# Mutations in a minibinder against the MKRN2 opposite strand protein

The target is the MKRN2 opposite strand protein from Actiniaria, or possibly one domain of it.

Target sequence: MNSSKQDKVMCMQHCSRQENIFYIDFPLHCPICGLKLQNCQLIVPPFCVPSPLVSASFMTLSCCILVKQTHGDFLRDYRNGENLHIGITDSKGFVYNYDEQGVCIEKDNWNQCAVLELESADSQMWDSVLERSTKSNTWSSERYHETSLNCYDYVLSMLKEINKGGFFQDSKQLYSKEEFSKHLIVPLTRKVAKYIELYRNIKSKGTCVLPFSSGDI

Starting binder sequence: MKIKITKENFLKSYKEIKKRYLENRDEFYQLFYKSQYRFLKRLKYKFFYIDKDADEITFDVDDFS

This is the structural model for those sequences.
């Protein structure tokens, strides 16, 4: 079972400085000129395209917000505008999140997520706020409601409590779920969507050729 | 599988990517060119400090994965 192995998107240039060749598995022939690539001269050697997606299982993501697709595989299944699930990590990287089961503390279900990094804050206060939430009846499973008391309400409540120490420069973004999503979540998911489109094109066609001078990737 | 890059192509690519990294203000493209620039800086070390007399370097594609 090799489910923990992640594909790496690579980029190179072979026969043109005007075009990037993106791939996961190195192609036998150039998708532009058709020549065999064994012992070929490259213009730009392969480098790894940075993924905007991370895994809480494989790295410590301390004191930040994680965003994932509620159901399914972010890389395969996400379409822009679909439901998202969010959580908040403690200083040790465990993800606190609220859903129909109440507050969950986990890492295993956060293998493909985007990270919203926040200003540095006192980790003892951060962890204390999260620990207190697990003992509060406010975030019980029976109180969960997909529109009026959901994962966004939980994370925002945690951030507001943490911000009583004055750590965040712009608290307007935490005013409501709408402001939080509009100013912080949507820009993050837009970057993720560009990467997912590239990934899916490679999986479908073997390679993806894009203009080097393009602003799109 | 084996691939090659010449010192000439490396230097052209290094100069162009450094320029794009330093000048680009779009968050995604800044990250993209930063990653490419850091990779090319490691190759600069190979050409100028390890294989100083080489006009090209041969790589295995698996060395990049």
């Amino acid at each position: 079972m090799n489910s923990s192995k992640q594909d790496k998107v690579m980029c190179m240039q072979h026969c043109s400085r005007q075009e990037n060749i993106f791939y996961i598995d190195f192609p036998l022939h150039c998708p532009i000129c058709g020549l065999k690539l064994q012992n070929c001269q490259l213009i730009v050697p392969p480098f790894c395209v940075p993924s905007p997606l991370v895994s809480a299982s494989f790295m410590t993501l301390s004191c930040c917000i994680l965003v994932k697709q509620t159901h399914g595989d972010f890389l395969r299944d996400y379409r822009n505008g679909e439901n998202l699930h969010i959580g908040i990590t403690d200083s040790k990287g465990f993800v606190y999140n609220y859903d129909e089961q109440g507050v969950c503390i986990e890492k295993d279900n956060w293998n493909q997520c985007a990270v919203l990094e926040l200003e540095s804050a006192d980790s003892q206060m951060w962890d204390s706020v999260l620990e207190r939430s697990t003992k509060s009846n406010t975030w019980s499973s029976e109180r969960y409601h997909e529109t009026s008391l959901n994962c966004y309400d939980y994370v925002l409540s945690m951030l507001k409590e943490i911000n009583k120490g004055g750590f965040f420069q712009d608290s307007k973004q935490l005013y409501s779920k709408e402001e939080f999503s509009k100013h912080l979540i949507v820009p993050l998911t837009r970057k993720v969507a560009k990467y997912i489109e590239l990934y899916r094109n490679i999986k479908s066609k073997g390679t993806c050729v894009l203009p080097f001078s393009s602003g799109d990737i | 599988m084996k691939i090659k890059i010449t010192k000439e192509n490396f230097l052209k690519s290094y100069k162009e990517i450094k320029k794009r990294y330093l000048e680009n203000r779009d968050e995604f493209y800044q990250l993209f060119y930063k990653s490419q620039y850091r990779f090319l800086k490691r190759l600069k070390y190979k050409f100028f400090y390890i294989d100083k007399d080489a006009d090209e370097i041969t790589f295995d594609v698996d060395d990049f994965s």

All structures and binding outcomes here are computed predictions, and none has been measured.

(1) I5T alters the binder's first strand, where Ile5 rests against target Pro45. The predicted effect on binding, judged against the starting design, is a reduction. Thr5 hydrogen-bonds to the backbone of target Leu42 but leaves Pro45, suggesting that the polar bond does not repay the lost hydrophobic packing. The starting sequence remains the working design.

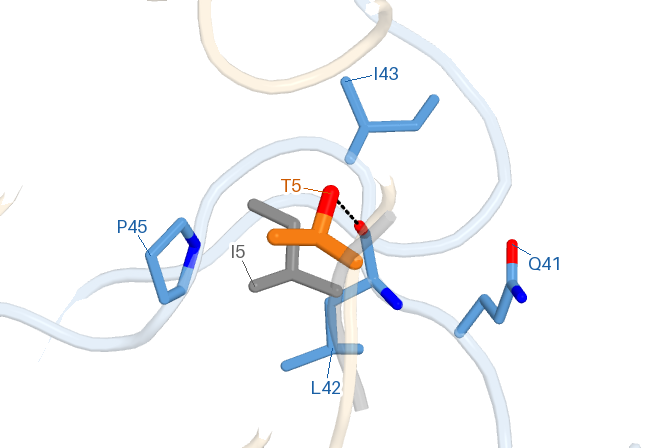
I5T near target Leu42, Ile43 and Pro45, with the old side chain gray, the new one orange and target residues blue. Here and below, any dashes link polar atoms that lie close in one sampled model; a bond that most other predictions lack is treated as absent in the text.

(2) Q36A shortens a residue in the binder's second helix that lies against target Phe47. This mutant probably binds better, by the prediction, and becomes the working design. Ala36 still touches Phe47, while binder Asp26 and Phe28 gain contact with target Lys194. A small nonpolar side chain may let the helix settle more favorably, although some packing on target Pro45 and Pro46 is lost.

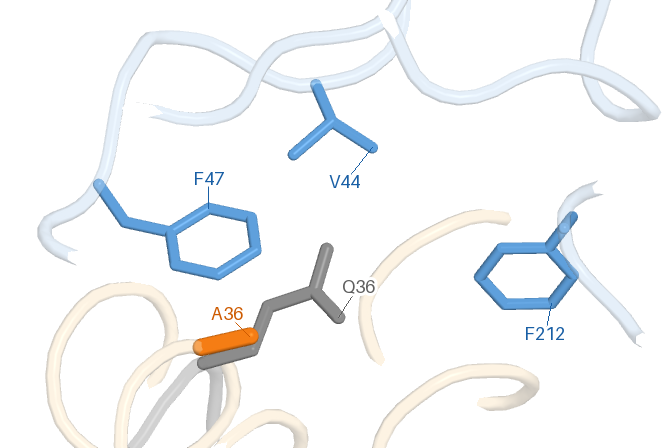
Q36A with target Val44, Phe47 and Phe212.

(3) R20M and N24S are made together. Arg20, in the binder's first helix, contacts target Phe212 and Ser213 and forms a salt bridge with Asp216; binder loop residue Asn24 grazes target Gly215 and Asp216. When both mutations are introduced, predicted binding improves, and they are carried forward. Met20 keeps the packing without the salt bridge, and Ser24 stays peripheral. The contacts do not reveal which mutation helps.

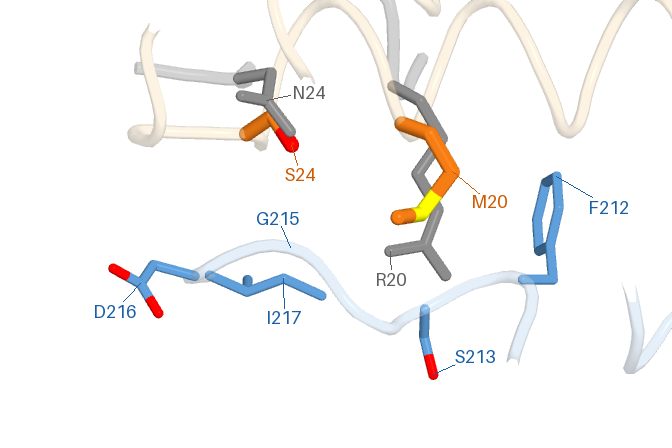
R20M and N24S with target Phe212, Ser213, Gly215 and Asp216.

(4) M1I changes the binder's first residue, which touches target Phe26, Leu28, Leu37 and Gln38. The net prediction is that binding is essentially unaffected, and Met1 stays. Ile1 reaches only Phe26 and Gln38, so the leucine contacts seem to contribute little.

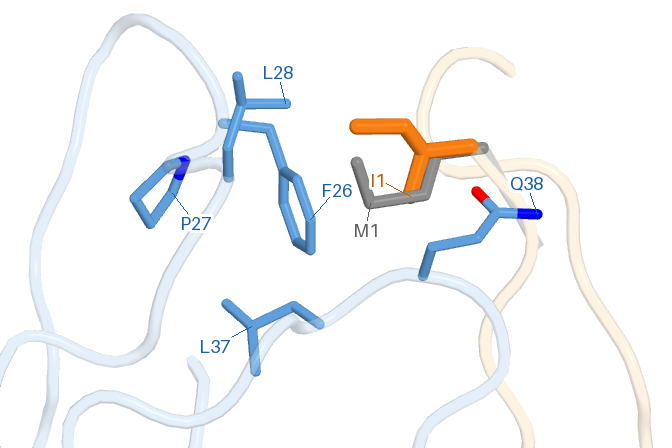
M1I with target Phe26, Leu28, Leu37 and Gln38.

(5) This mutant combines K2V, I5D and Y33F. Binder Lys2 pairs through its backbone with target Asn39, and binder Ile5 lies against target Leu42, Ile43 and Pro45. Tyr33, in the binder's second helix, hydrogen-bonds to target Asn20 and the Phe212 backbone. According to the prediction, the mutant binds far worse than the working design, and it is discarded. It cannot be placed reliably on the target. A charge in the hydrophobic site of Ile5 is a plausible cause, as is loss of the tyrosine hydroxyl.

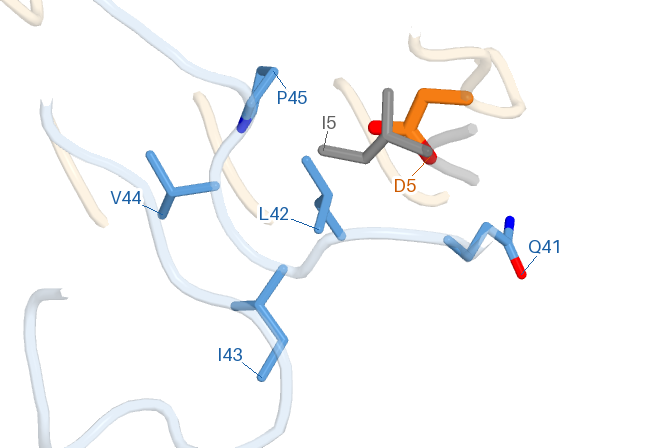
I5D with target Leu42, Ile43, Val44 and Pro45.

(6) S65D changes the binder's last residue, which only brushes target Lys8. The computed effect on binding is neutral, and the mutation is not kept. Asp65 makes a backbone hydrogen bond with Lys8, probably worth little at a chain end that is free to move.

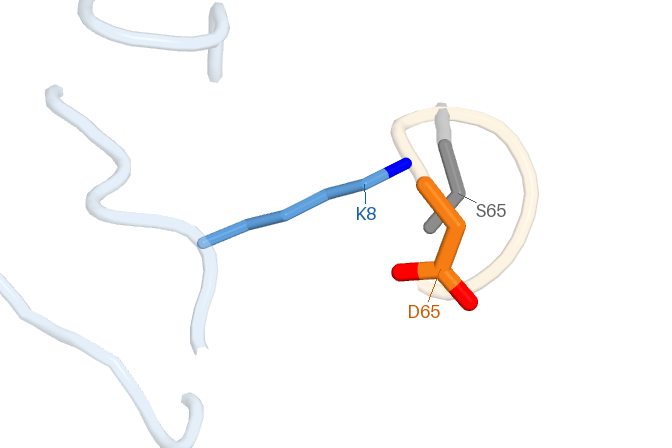
S65D with target Lys8.

(7) Y29L and Y33V remove two aromatic rings from the binder's second helix. Tyr29 contacts target Ser214 and Gly215, while Tyr33 engages target Asn20 and Phe212. The mutant is expected to bind far worse and is dropped. Leu29 touches target Ile217 instead, and Val33 finds no lasting partner. The smaller aliphatic side chains apparently cannot replace the tyrosines' reach and hydrogen bonds, though their separate costs are unknown.

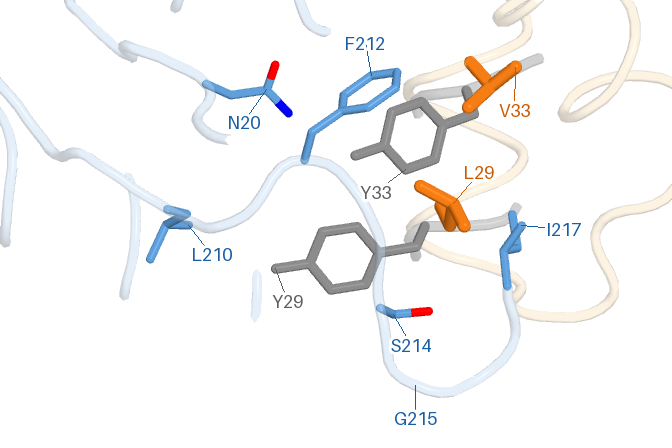
Y29L and Y33V with target Asn20, Phe212, Ser214, Gly215 and Ile217.

(8) N9L, S24R and D26W come together. Asn9, in the binder's first helix, hydrogen-bonds to target Arg17. In the following loop, Ser24 skims target Gly215 and Asp216, and Asp26 forms a salt bridge with target Lys194. When these mutations enter the working design, predicted binding is greatly weakened, so none is kept. No dependable bound structure emerges. Removing the polar partners of two positive target residues may be responsible, but so may the added bulk.

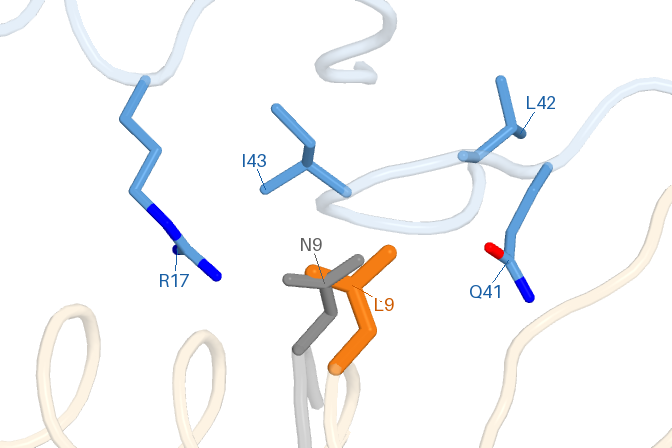
N9L with target Arg17, Gln41, Leu42 and Ile43.

(9) Y29N replaces the binder tyrosine that hydrogen-bonds to target Ser214 and lies against Ser214 and Gly215. The predicted result is poorer binding, and the working design is unchanged. Asn29 retains only Gly215, and binder Tyr33 loses its bond to target Asn20. A short polar side chain probably covers too little of this surface.

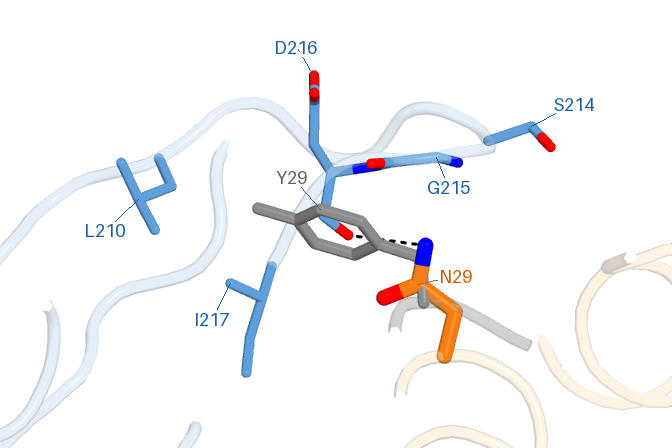
Y29N with target Leu210, Ser214 and Gly215.

(10) L40F enlarges a residue of the binder's second helix that touches target Pro45. According to the prediction, the mutant binds about as well as the working design, which keeps Leu40. Phe40 reaches target Val44 as well as Pro45, but binder Ile5 loses target Leu42 and Ile43, so gains and losses may cancel.

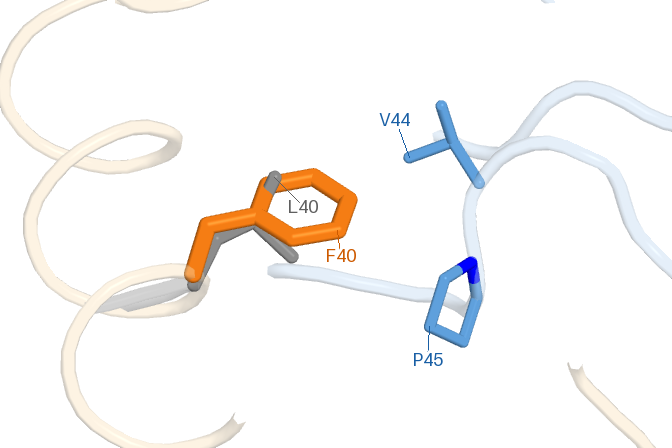
L40F with target Val44 and Pro45.

(11) Y29W returns to binder Tyr29, the partner of target Ser214 and Gly215. The modelled effect on binding is an improvement, and the mutant becomes the working design. Trp29 gives up the Ser214 hydrogen bond but packs against target Phe22 and Leu210 as well as Gly215. Taken with the leucine and asparagine mutants, this suggests that a broad aromatic surface matters more here than a hydroxyl.

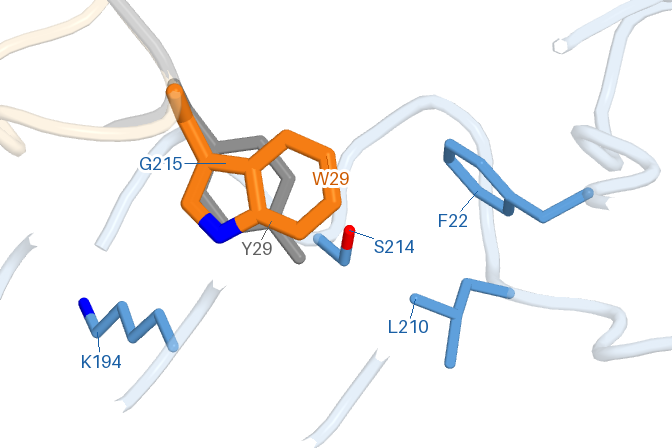
Y29W with target Phe22, Leu210, Ser214 and Gly215.

(12) F32Y is paired with E56V. Phe32, in the binder's second helix, sits among target Cys11, Phe22, Phe47 and Val49; Glu56, in its second strand, hydrogen-bonds to target Gln41. The mutant is expected to bind worse and is set aside. Tyr32 keeps the packing and adds a hydrogen bond to target Asn20, while Val56 makes no stable contact. The cost could come from burying a hydroxyl in a nonpolar pocket, losing the Gln41 bond, or both.

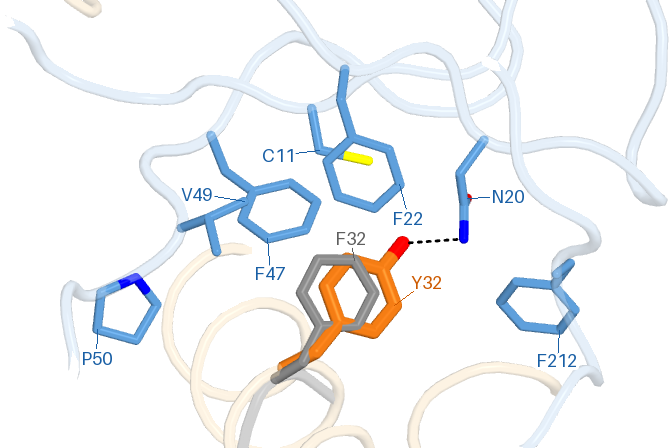
F32Y with target Cys11, Asn20, Phe22, Phe47 and Val49.

(13) E27N and L43E both alter the binder's second helix. Glu27 forms a salt bridge with target Arg190 and touches Lys191, whereas binder Leu43 scarcely reaches target Pro45. When the pair is introduced, computed binding is weakened, and neither is retained. Neither new side chain holds a contact with the target. The lost salt bridge is a plausible reason, although a new charge near the hydrophobic surface at Pro45 may also contribute.

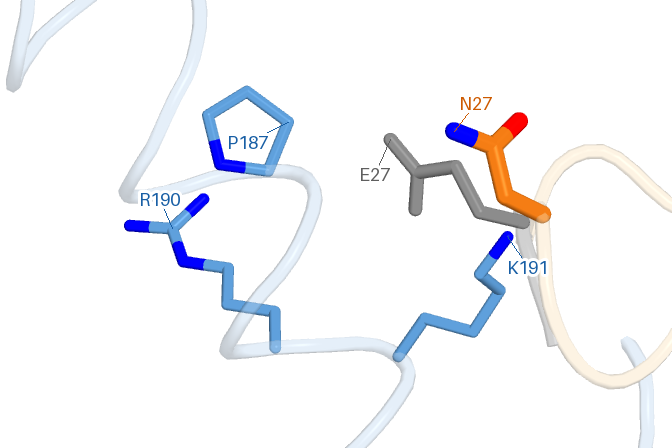
E27N with target Pro187, Arg190 and Lys191.

(14) L40P places proline in the binder's second helix, where Leu40 meets target Pro45. The prediction comes out as poorer binding, so Leu40 stays. Pro40 has no persistent contact, and binder Leu31 loses target Pro50. Since phenylalanine is tolerated here, the likely causes are proline's short reach and its tendency to distort helices.

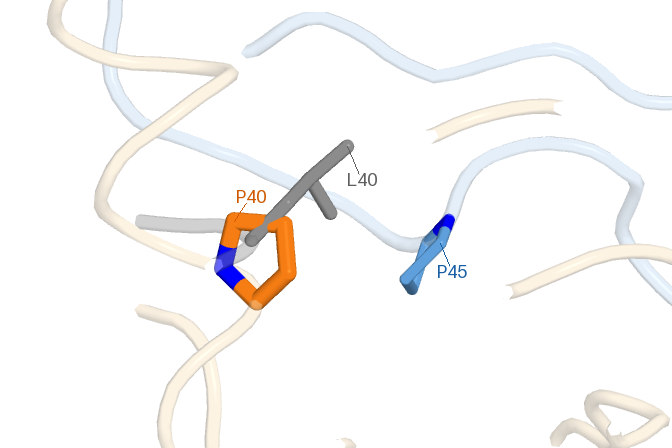
L40P with target Pro45.

(15) This mutant carries M1Y, F28D and F39Y. Binder Met1 touches target Phe26, Leu37 and Gln38. In the binder's second helix, Phe28 lies against target Lys191, Lys194 and Tyr195, and Phe39 against target Pro45, Pro46 and Phe47. According to the prediction, the mutant binds far worse than the working design, and it is discarded. Tyr1 adds target Leu28, Tyr39 loses Pro46, and Asp28 hardly reaches the lysines despite its complementary charge. Binder Trp29 also loses target Phe22 and Leu210. Removal of the Phe28 ring may loosen this region, but that mutation is not tested alone.

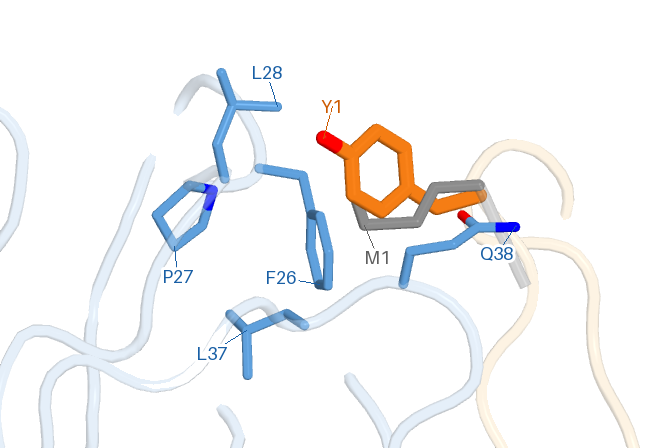
M1Y with target Phe26, Leu28, Leu37 and Gln38.

(16) M20E, L31E and S35A span both binder helices. Met20 contacts target Phe212 and Ser213, while binder Leu31 and Ser35 both touch target Pro50. The predicted effect on binding is an improvement, and all three join the working design. Glu20 and Ala35 keep their predecessors' contacts, and Glu31 now forms a salt bridge with target Lys191. That pairing may explain the gain, though alanine's preference for helices or the change at position 20 could share the credit.

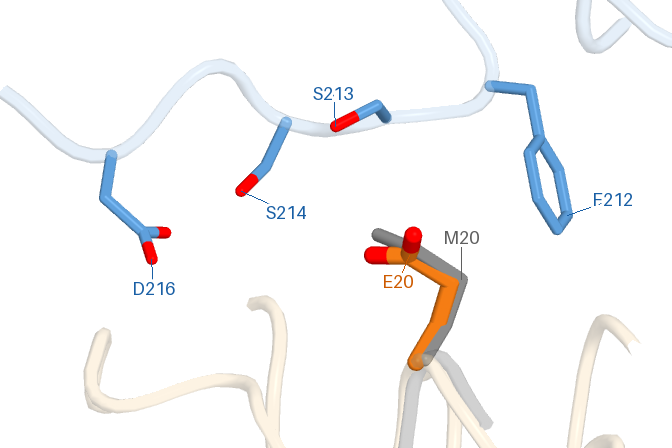
M20E with target Phe212, Ser213, Ser214 and Asp216.

(17) K2Q alters the binder's first strand, where Lys2 makes a backbone-to-backbone hydrogen bond with target Asn39. The mutant is expected to bind about equally well and is not adopted. Gln2 keeps that bond and adds a backbone hydrogen bond with target Gln38. Contact here runs through the main chain, which probably makes the side chain's identity less important.

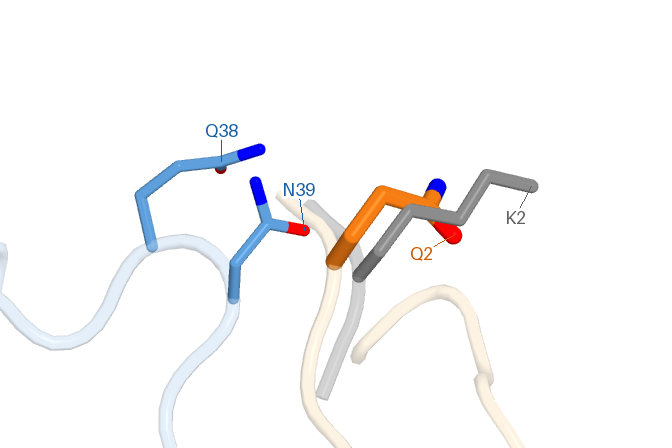
K2Q with target Gln38 and Asn39.

(18) D26A, E27Y and A35I alter the binder's second helix and the loop before it. The original residues respectively form a salt bridge with target Lys194, touch target Pro187 and touch target Pro50. When the three mutations are introduced, predicted binding is greatly weakened, and the working design stands. Ala26 only grazes target Ile217, Tyr27 has no steady partner, and Ile35 still meets Pro50. Binder Phe28 loses target Val49 and Lys191. Removing two acidic residues beside a basic surface, or crowding at position 35, could account for the loss.

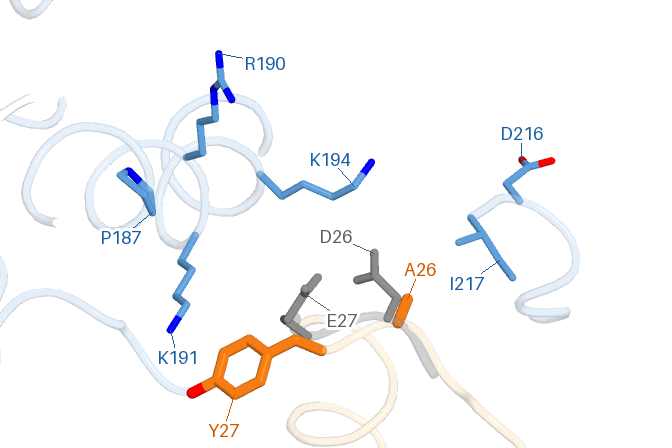
E27Y and D26A with target Pro187, Arg190, Lys191, Lys194 and Ile217.

The best design overall is mutant 16, which differs from the start by R20E, N24S, Y29W, L31E, S35A and Q36A. It is predicted to bind far better than the starting design, and its interface is modelled with confidence.

Final binder sequence: MKIKITKENFLKSYKEIKKEYLESRDEFWQEFYKAAYRFLKRLKYKFFYIDKDADEITFDVDDFS

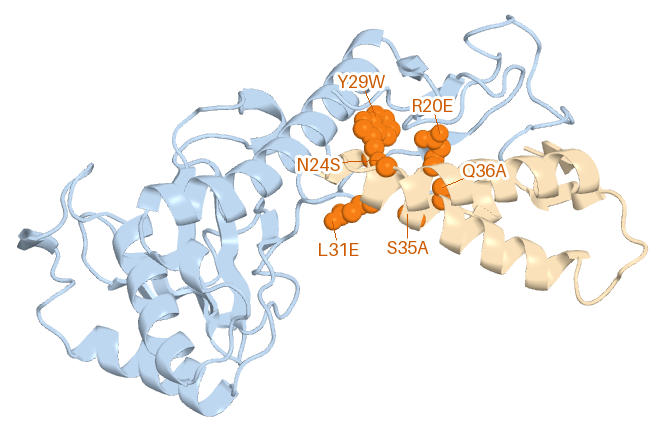
The final complex, with the target pale blue, the binder pale orange and side chains that differ from the start as orange spheres.

The predictions favor a binder whose first strand pairs with the backbone of target Asn39, Cys40 and Leu42 and presents a hydrophobic side chain, such as Ile5, to target Pro45. Along the second helix, they favor aromatic residues: Trp29 against target Phe22 and Leu210, Phe28 against target Lys191, Lys194 and Tyr195, Phe32 in the pocket around target Phe47, and Tyr33 bonded to target Asn20 and Phe212. The same helix does well with a small residue at position 36 and leucine or phenylalanine at 40. Of these positions, only 5, 29, 36 and 40 are supported by single mutations.

Around this core, the favored designs place acidic binder residues at 26, 27 and 31, facing the target's basic helix, and keep binder Asn9 and Glu56 as polar partners for target Arg17 and Gln41. These preferences are inferred from combined mutations. The predictions disfavor polar or charged residues at binder position 5, smaller side chains in place of the interface aromatics, and proline at position 40, and they show little gain from the mutations tried at the chain ends.